The target is a YdhG-like domain-containing protein from Alphaproteobacteria.

Target sequence: MLRDFPVLFETLKTLMLNAAPNMAVETASDGCLTVKTRWIEARTGEPAWFGWIAIKKSYVAYHLLPLYSLPELNALVPASLEKKRQGKTCFAFKKADEALLEDLRALTLDLAEKEADLRAAIGQVSPILRS

Starting minibinder: MKKISLEDFKEYVLAEFNILLSALFPKGSPEALEFEIFIMDIAEAIYKGDKDIDKKLELVYDYYSDEEKAEKLYPALKEFVDKYRDRFPKYYKQ

Structure prediction before any mutation:
């Protein structure tokens, strides 16, 4: 295919799982990965969302949910990734770019570590929505 | 109209779209969560009188590359925005 999205998806999946090894994979299928934290949301009784990667029609979406649920963490997003941002949590990729992937790895690692610290410090984090 | 906080308005708007979300997506799916986050962003834009709200509405097509679902979501969001966009800062904002 002109844009080989399955290969890009696998690259992004490996990147997320390696950068956030303490997270739990909930769904792993062709073109979809969902990842949750260890923290249990009091409202749902289920682990909070951390990440979601999905093949879309014209890009591969890489979501980092702490950017919405813990808004102070947006300070960690470098300008390079802001150019790929769609909405609050999504970064859209059409191709592998080695420098962007390194920035994404560093961001994912930082979010995974700081999200855990913030949740521990406040004892509870309400989900933004009814997830 | 009664004055309302931003957080209460976000809850109101999310409740207004609950039936549509349930019709389009499995409960608790990542797509439903993505749309809920988008609805909250639209609610904030209405509350604050954001002049770029029409540009924000078009992002529904970027979030949902499945154009069938986007074509159901966009008119509902547009109608809701049109109902409130010029009135909200004057009558409802705390």
């Amino acid at each position: 295919m002109l844009r080989d999205f399955p290969v890009l998806f696998e690259t992004l999946k490996t990147l997320m799982l390696n950068a956030a090894p303490n997270m739990a994979v909930e769904t792993a299928s062709d073109g979809c990965l969902t990842v949750k934290t260890r923290w249990i949301e009091a409202r749902t009784g289920e682990p909070a969302w951390f990440g979601w990667i999905a093949i879309k029609k014209s890009y591969v979406a890489y979501h980092l949910l702490p950017l919405y649920s813990l808004p102070e963490l947006n300070a960690l997003v470098p300008a390079s990734l802001e150019k790929k941002r769609q909405g609050k949590t999504c970064f859209a990729f059409k191709k592998a770019d080695e420098a962007l992937l390194e920035d994404l790895r560093a961001l994912t690692l930082d979010l995974a570590e700081k999200e855990a610290d913030l949740r521990a410090a406040i004892g509870q984090v309400s989900p933004i929505l009814r997830s | 109209m009664k004055k309302i906080s931003l957080e209460d308005f976000k809850e109101y708007v999310l409740a207004e779209f609950n039936i549509l979300l349930s019709a389009l997506f499995p409960k608790g799916s990542p797509e439903a969560l993505e749309f809920e986050i988008f609805i909250m962003d639209i609610a904030e834009a209405i509350y604050k009188g954001d002049k770029d709200i029409d540009k924000k509405l078009e992002l529904v097509y970027d979030y949902y590359s499945d154009e069938e679902k986007a074509e159901k979501l966009y008119p509902a969001l547009k109608e809701f925005v049109d109902k409130y966009r010029d009135r909200f800062p004057k009558y409802y904002k705390q």

None of these binders has been made or tested; all structures and binding effects are predictions.

## Design 1: P30D

What does P30D do in the binder's helix 2? Predicted affinity decreases. The proline rests against target T34, W49 and W52, whereas the aspartate variant has no reliable placement. A small, charged carboxylate probably suits this aromatic patch poorly. The starting design remains the incumbent, the best so far.

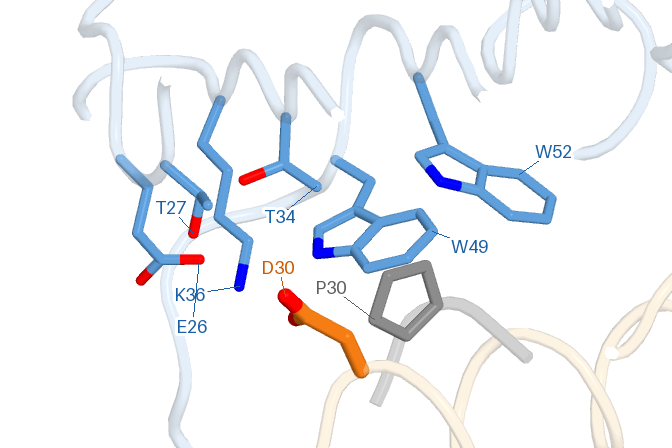
P30D near target T34, W49 and W52, with the old side chain gray, the new one orange and target residues blue. Here and below, any dashes link polar atoms that lie close in one sampled model; the description keeps to bonds found in a majority of the models.

## Design 2: E11I

How does E11I in helix 1 fare? Predicted affinity is about the same. The glutamate only grazes target R130, and the isoleucine makes no lasting contact, suggesting a peripheral position. Binder M40 gains contact with target P127, but the incumbent stays.

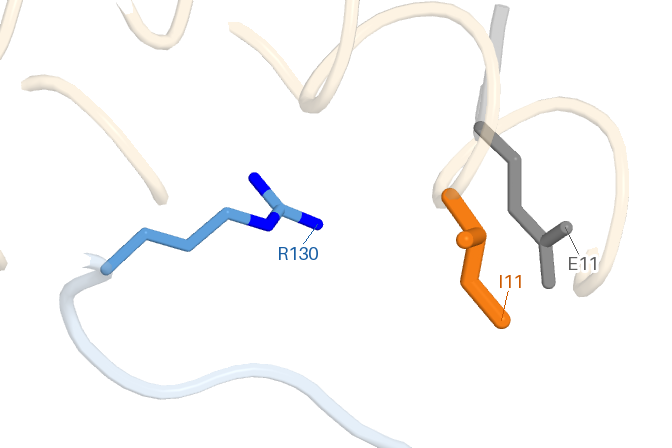
E11I beside target R130.

## Design 3: L33I+Y63E

What follows from L33I+Y63E, in helices 2 and 3? The pair is predicted to be tolerated, with no clear gain. Binder L33 lies against target W49, L65 and L129; isoleucine keeps only W49. Binder Y63 rests on target Q86 and G87 and hydrogen-bonds to their backbone, while glutamate instead makes a backbone hydrogen bond with target K56 and a hydrogen bond to Y59.

The binder shifts, and its G28 gains a backbone hydrogen bond with target W49. The new bonds may offset the lost packing. Neither mutation is kept.

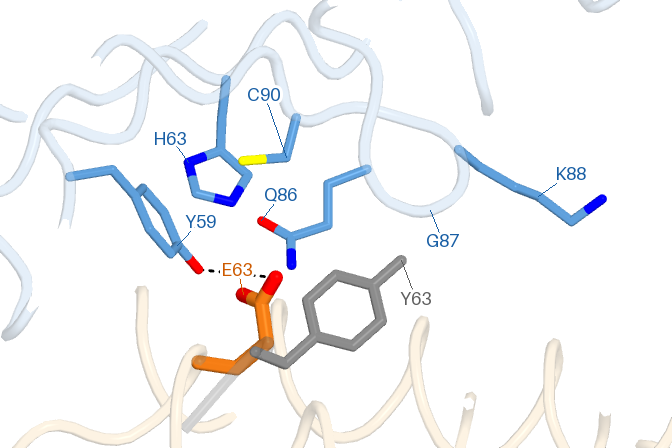
Y63E among target Y59, H63, Q86 and G87.

## Design 4: M40Y+Y63L

And M40Y+Y63L, in the same helices? Predicted affinity is essentially unchanged. Binder M40 only brushes target Y68, while the new tyrosine packs against it. As the binder moves, leucine at 63 gives up the hydrogen bonding to target Q86 and G87 and merely skims K56, Y59 and Q86. Gain and loss may cancel, and the incumbent stands.

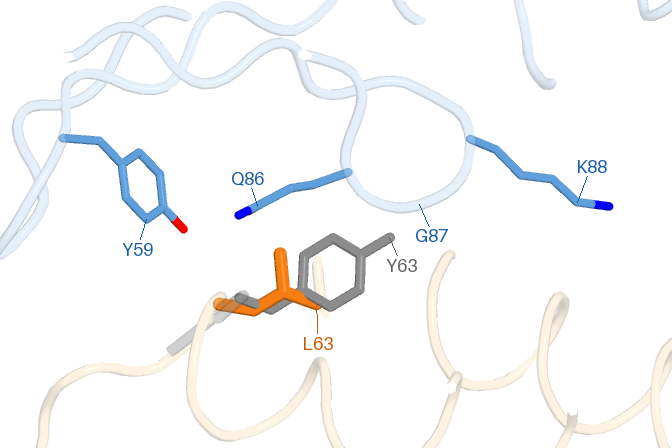
Y63L near target Y59, Q86, G87 and K88.

## Design 5: E34M+L59F

What happens with E34M+L59F? Predicted affinity is much higher. In helix 2, binder E34 lies against target W52, forms a salt bridge with K56 and hydrogen-bonds to H63. Methionine drops the polar links and packs against both rings. In helix 3, binder L59 has no stable contact, but phenylalanine reaches target Q86.

The binder resettles: its Y63 stops packing against target Q86, meets K56 and H63, and hydrogen-bonds to H63, while its D62 loses a backbone hydrogen bond with target Y59. Better nonpolar packing plausibly explains the gain, though neither mutation can be credited alone. Both enter the new incumbent.

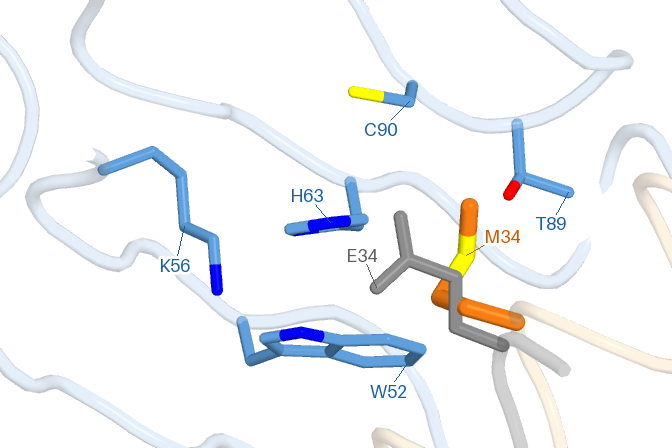
E34M among target W52, K56 and H63.

## Design 6: P30I+Y63A

How does the complex respond to P30I+Y63A? The pair is predicted to destabilize it greatly. Isoleucine keeps the proline's contacts with target W49 and W52 and adds T34. Alanine makes a backbone hydrogen bond with target K56, but loses the tyrosine's packing against K56 and H63 and its hydrogen bond to H63.

In the shifted complex, binder M40 meets target Y68 and binder D62 meets target Y59. The missing ring seems the likelier cause of the loss, although it is not tested alone. Both mutations are dropped.

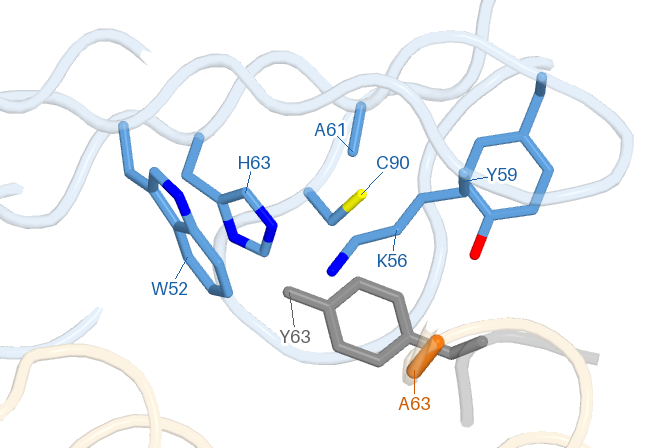
Y63A near target K56, Y59 and H63.

## Design 7: I37V

Does I37V in helix 2 make a difference? It is predicted to boost binding. Valine is a carbon smaller than isoleucine but touches the same target residues, Y68 and K88, and binder M40 now also packs against Y68. The smaller side chain may let the helix settle more comfortably. I37V joins the incumbent.

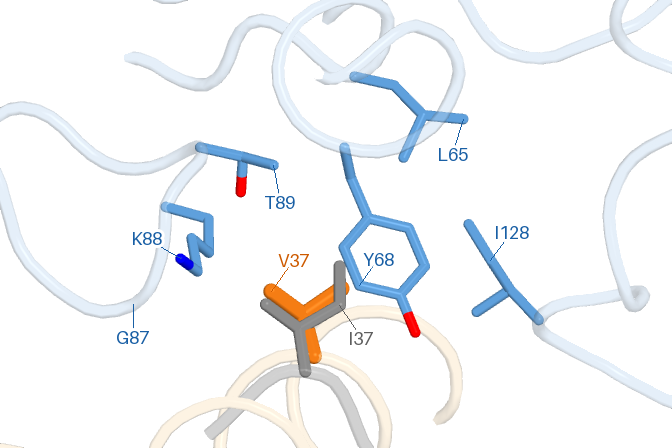
I37V near target L65, Y68 and K88.

## Design 8: Y63E+S65E

What is the effect of Y63E+S65E? Predicted affinity decreases sharply. Binder Y63 nestles against target K56, Y59 and H63, with hydrogen bonds to K56 and H63; glutamate only brushes Y59 and Q86. Binder loop position 65 grazes target K57 before and after.

The binder shifts, so that its P30 gains target T34, its G28 loses a backbone hydrogen bond with target W49, and its F38 leaves target G87. Losing the tyrosine probably matters most. The incumbent is unchanged.

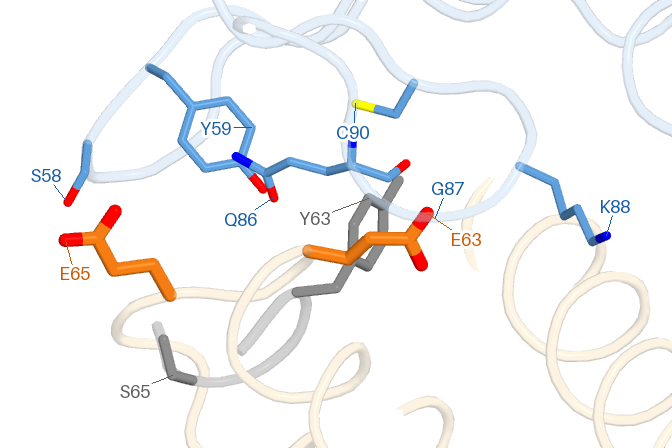
Y63E+S65E near target S58, Y59, Q86 and G87, with the old binder laid onto the new pose.

## Design 9: E11N+Y63E

What about E11N+Y63E? This pair is predicted to be severely damaging. Binder position 11 has no persistent contact with either side chain. Glutamate at 63 retains the backbone hydrogen bond with target K56, but not the ring's packing or the bond to target H63, so the backbone link alone seems insufficient.

The repositioned binder brings its E31 against target W52, but its F38 leaves target G87 and its E44 loses a salt bridge with target K88. Neither mutation is carried forward.

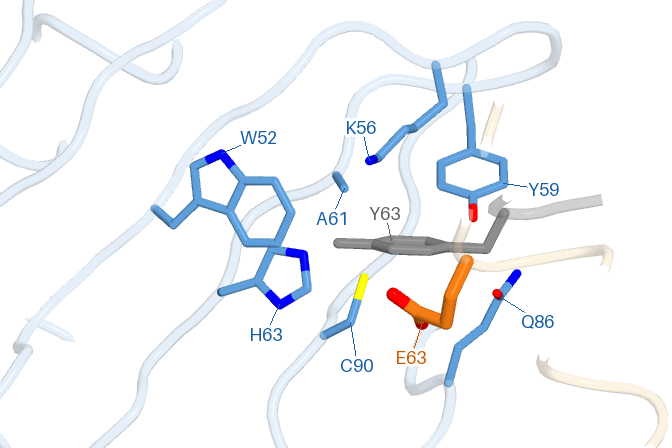
Y63E among target K56, Y59 and H63.

## Design 10: S29E+P30K

Where does S29E+P30K lead, at the junction of a loop and helix 2? Predicted affinity increases. Position 29 makes no steady contact as serine or glutamate. Lysine keeps the proline's packing against target W49 and W52 and adds T34. Its long hydrocarbon stem may lie along the rings in a way that aspartate cannot, although the two mutations are not separated.

Binder K27 also gains target T44 and binder D62 hydrogen-bonds to target Y59, which binder Y63 no longer packs against. This design becomes the incumbent.

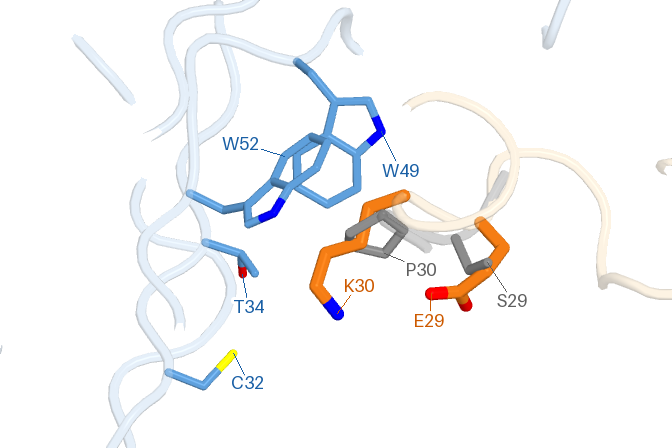
S29E+P30K near target T34, W49 and W52.

## Design 11: F38Y+S65E

How does F38Y+S65E compare? Predicted affinity is far lower. In the incumbent, F38 of helix 2 lies against target G87, and binder S65 skims target K57. The variant cannot be placed with confidence, so contacts do not reveal the cause. An added hydroxyl might fit poorly against the target's glycine, but S65E may also contribute. The incumbent holds.

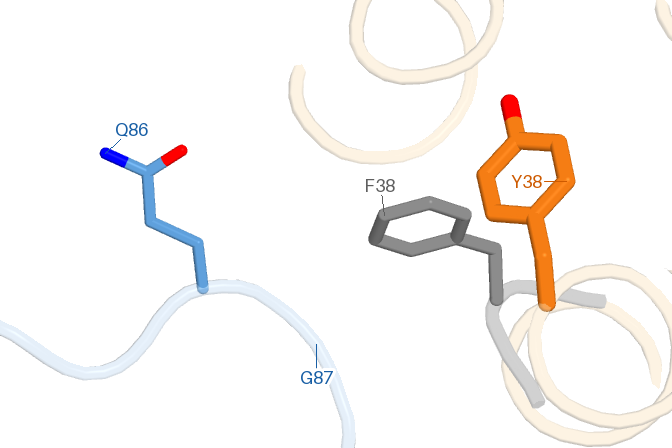
F38Y beside target Q86 and G87.

## Design 12: M34E+Y63E

What comes of M34E+Y63E? It is predicted to diminish binding greatly. Binder M34 covers target W52 and H63, and binder Y63 engages target K56 and H63. With both replaced, no dependable arrangement emerges. Two carboxylates probably substitute poorly for the packing around the target's histidine. The pair is discarded.

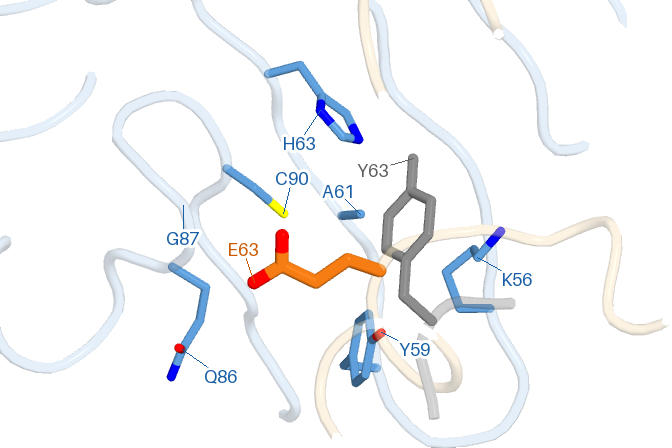
Y63E near target K56, Y59 and H63, with the variant laid onto the earlier design's pose.

## Design 13: K27F+Y63E

Which way does K27F+Y63E go? It is predicted to destabilize the complex substantially. Binder loop residue K27 touches target T44, but phenylalanine finds no stable partner. Glutamate at 63 exchanges the tyrosine's packing and hydrogen bonds for glancing contact with target K56, Y59 and H63.

As the binder moves, its E29 gains a salt bridge with target K36 and contact with W49. However, its F38 leaves target G87 and its F59 leaves target Y59 and A92, suggesting that the disruption spreads. The incumbent stays.

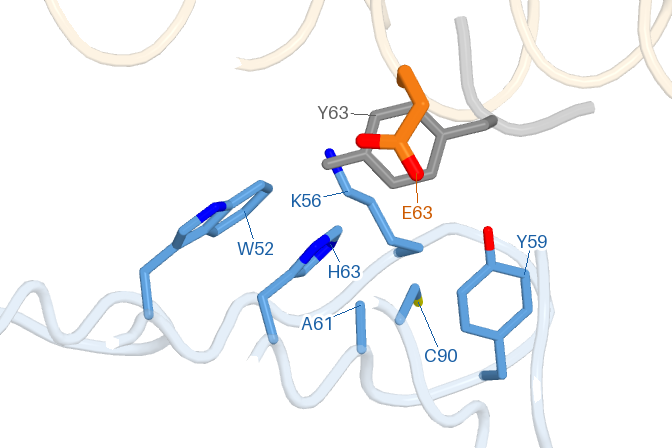
Y63E with target W52, K56, Y59 and H63.

## Design 14: D41A+F59K

What does D41A+F59K bring? Predicted affinity decreases steeply. Binder D41, in helix 2, rests against target G87 and K88, while binder F59 sits among target Y59, Q86, C90 and A92. The variant has no trustworthy modelled position. Burying a charged lysine in place of the ring would probably be costly, but the loss of D41 may share the blame. Neither is kept.

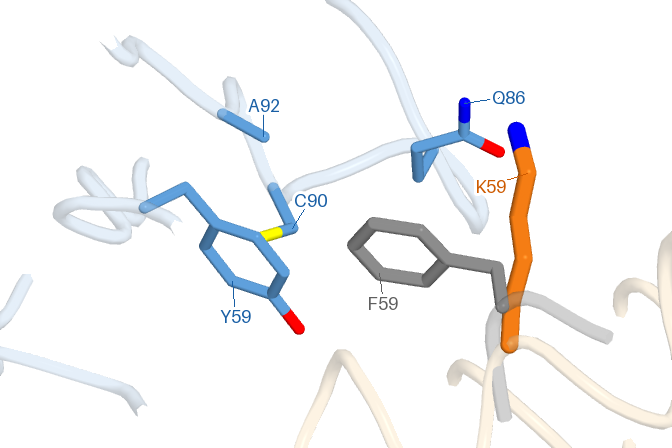
F59K among target Y59, Q86, C90 and A92, with the variant laid onto the earlier design's pose.

## Design 15: L33I+Y63E

How does L33I+Y63E fare on the present incumbent? It is now predicted to be highly damaging, and is dropped. Binder L33 contacts target W49 and L65, and binder Y63 holds target K56 and H63; the variant finds no convincing placement.

The same pair is predicted to be tolerated in design 3, before the tyrosine takes up these partners. The cost of a mutation appears to depend on the interface around it.

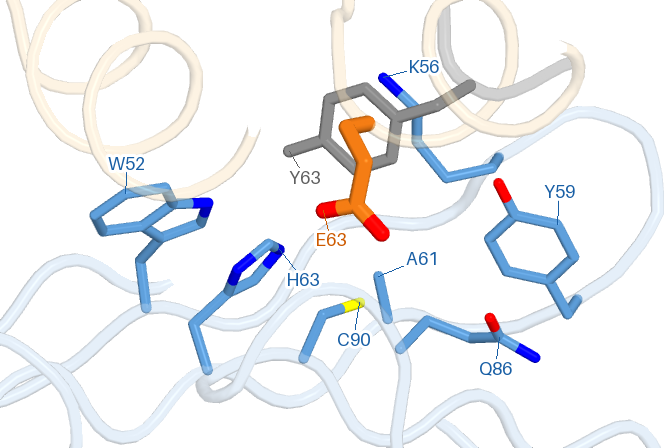
Y63E beside target K56, Y59 and H63, with the variant laid onto the earlier design's pose.

## Design 16: F25L+Y63E

What results from F25L+Y63E? Predicted affinity is much lower. Binder F25, in a loop, has no regular target contact, whereas binder Y63 packs and hydrogen-bonds with target K56 and H63. The variant's placement is uncertain. Y63E is again the likelier cause, though F25L could affect the binder's own fold. The incumbent remains.

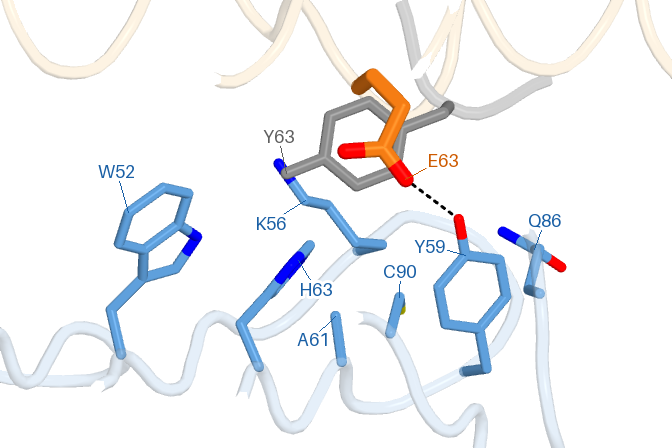
Y63E near target K56, Y59, H63 and Q86.

## Design 17: E16K+L33I

How does E16K+L33I turn out? It is predicted to diminish binding. Position 16, in helix 1, makes no lasting contact either way, and isoleucine at 33 keeps the leucine's partners, target W49 and L65. Binder S65 gains target K57, while binder K27 loses target T44 and binder F59 loses target A92. These indirect changes do not show which mutation is responsible, and neither is adopted.

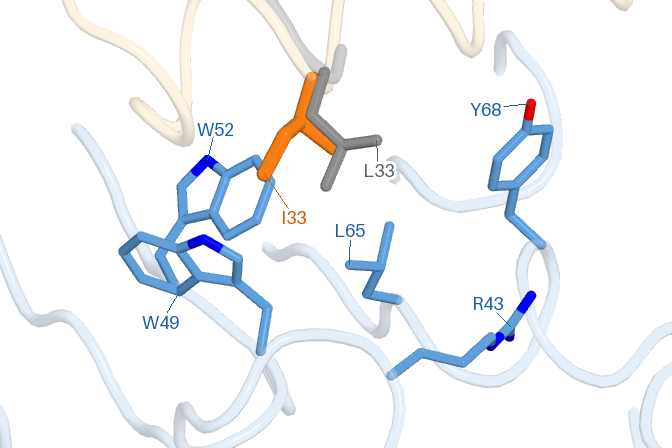
L33I near target W49, L65 and Y68.

## What the predictions favor

The best overall is design 10, which carries S29E+P30K+E34M+I37V+L59F. Its predicted affinity is far higher than the starting design's, and its interface is modelled with confidence.

Final sequence: MKKISLEDFKEYVLAEFNILLSALFPKGEKEALMFEVFIMDIAEAIYKGDKDIDKKLEFVYDYYSDEEKAEKLYPALKEFVDKYRDRFPKYYKQ

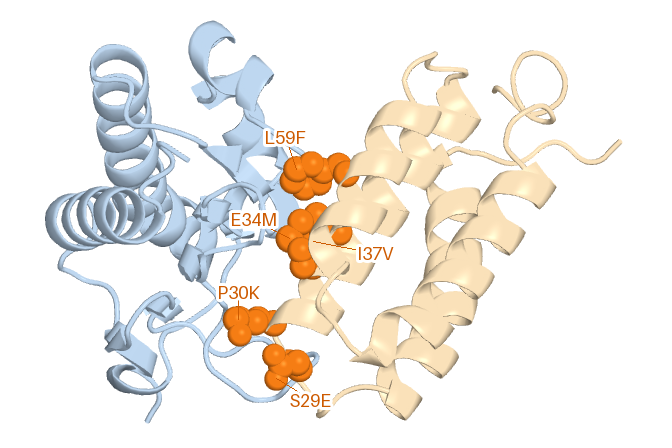
The final complex, with the target pale blue, the binder pale orange and the side chains that differ from the start as orange spheres.

The predictions favor nonpolar packing from helix 2 against the target's aromatic residues. That means a long lysine at 30 against target T34, W49 and W52, leucine at 33 against W49 and L65, and methionine at 34 against W52 and H63. A compact valine at 37, the only gain shown by a single mutation, joins binder M40 at target Y68, while binder F38 covers target G87.

In helix 3 they favor two aromatic rings: binder F59 among target Y59, Q86, C90 and A92, and binder Y63, which both packs and hydrogen-bonds at target K56 and H63. Acidic side chains appear to fit where they have partners: binder E36 with target R43 and Y68, binder E44 with target K88, and binder D62 with target Y59.

The predictions argue against aspartate at binder position 30 and, once M34 and F59 are present, against replacing binder Y63. They also disfavor the pairs containing M34E, F38Y, D41A or F59K, although the individual costs of these mutations remain unresolved.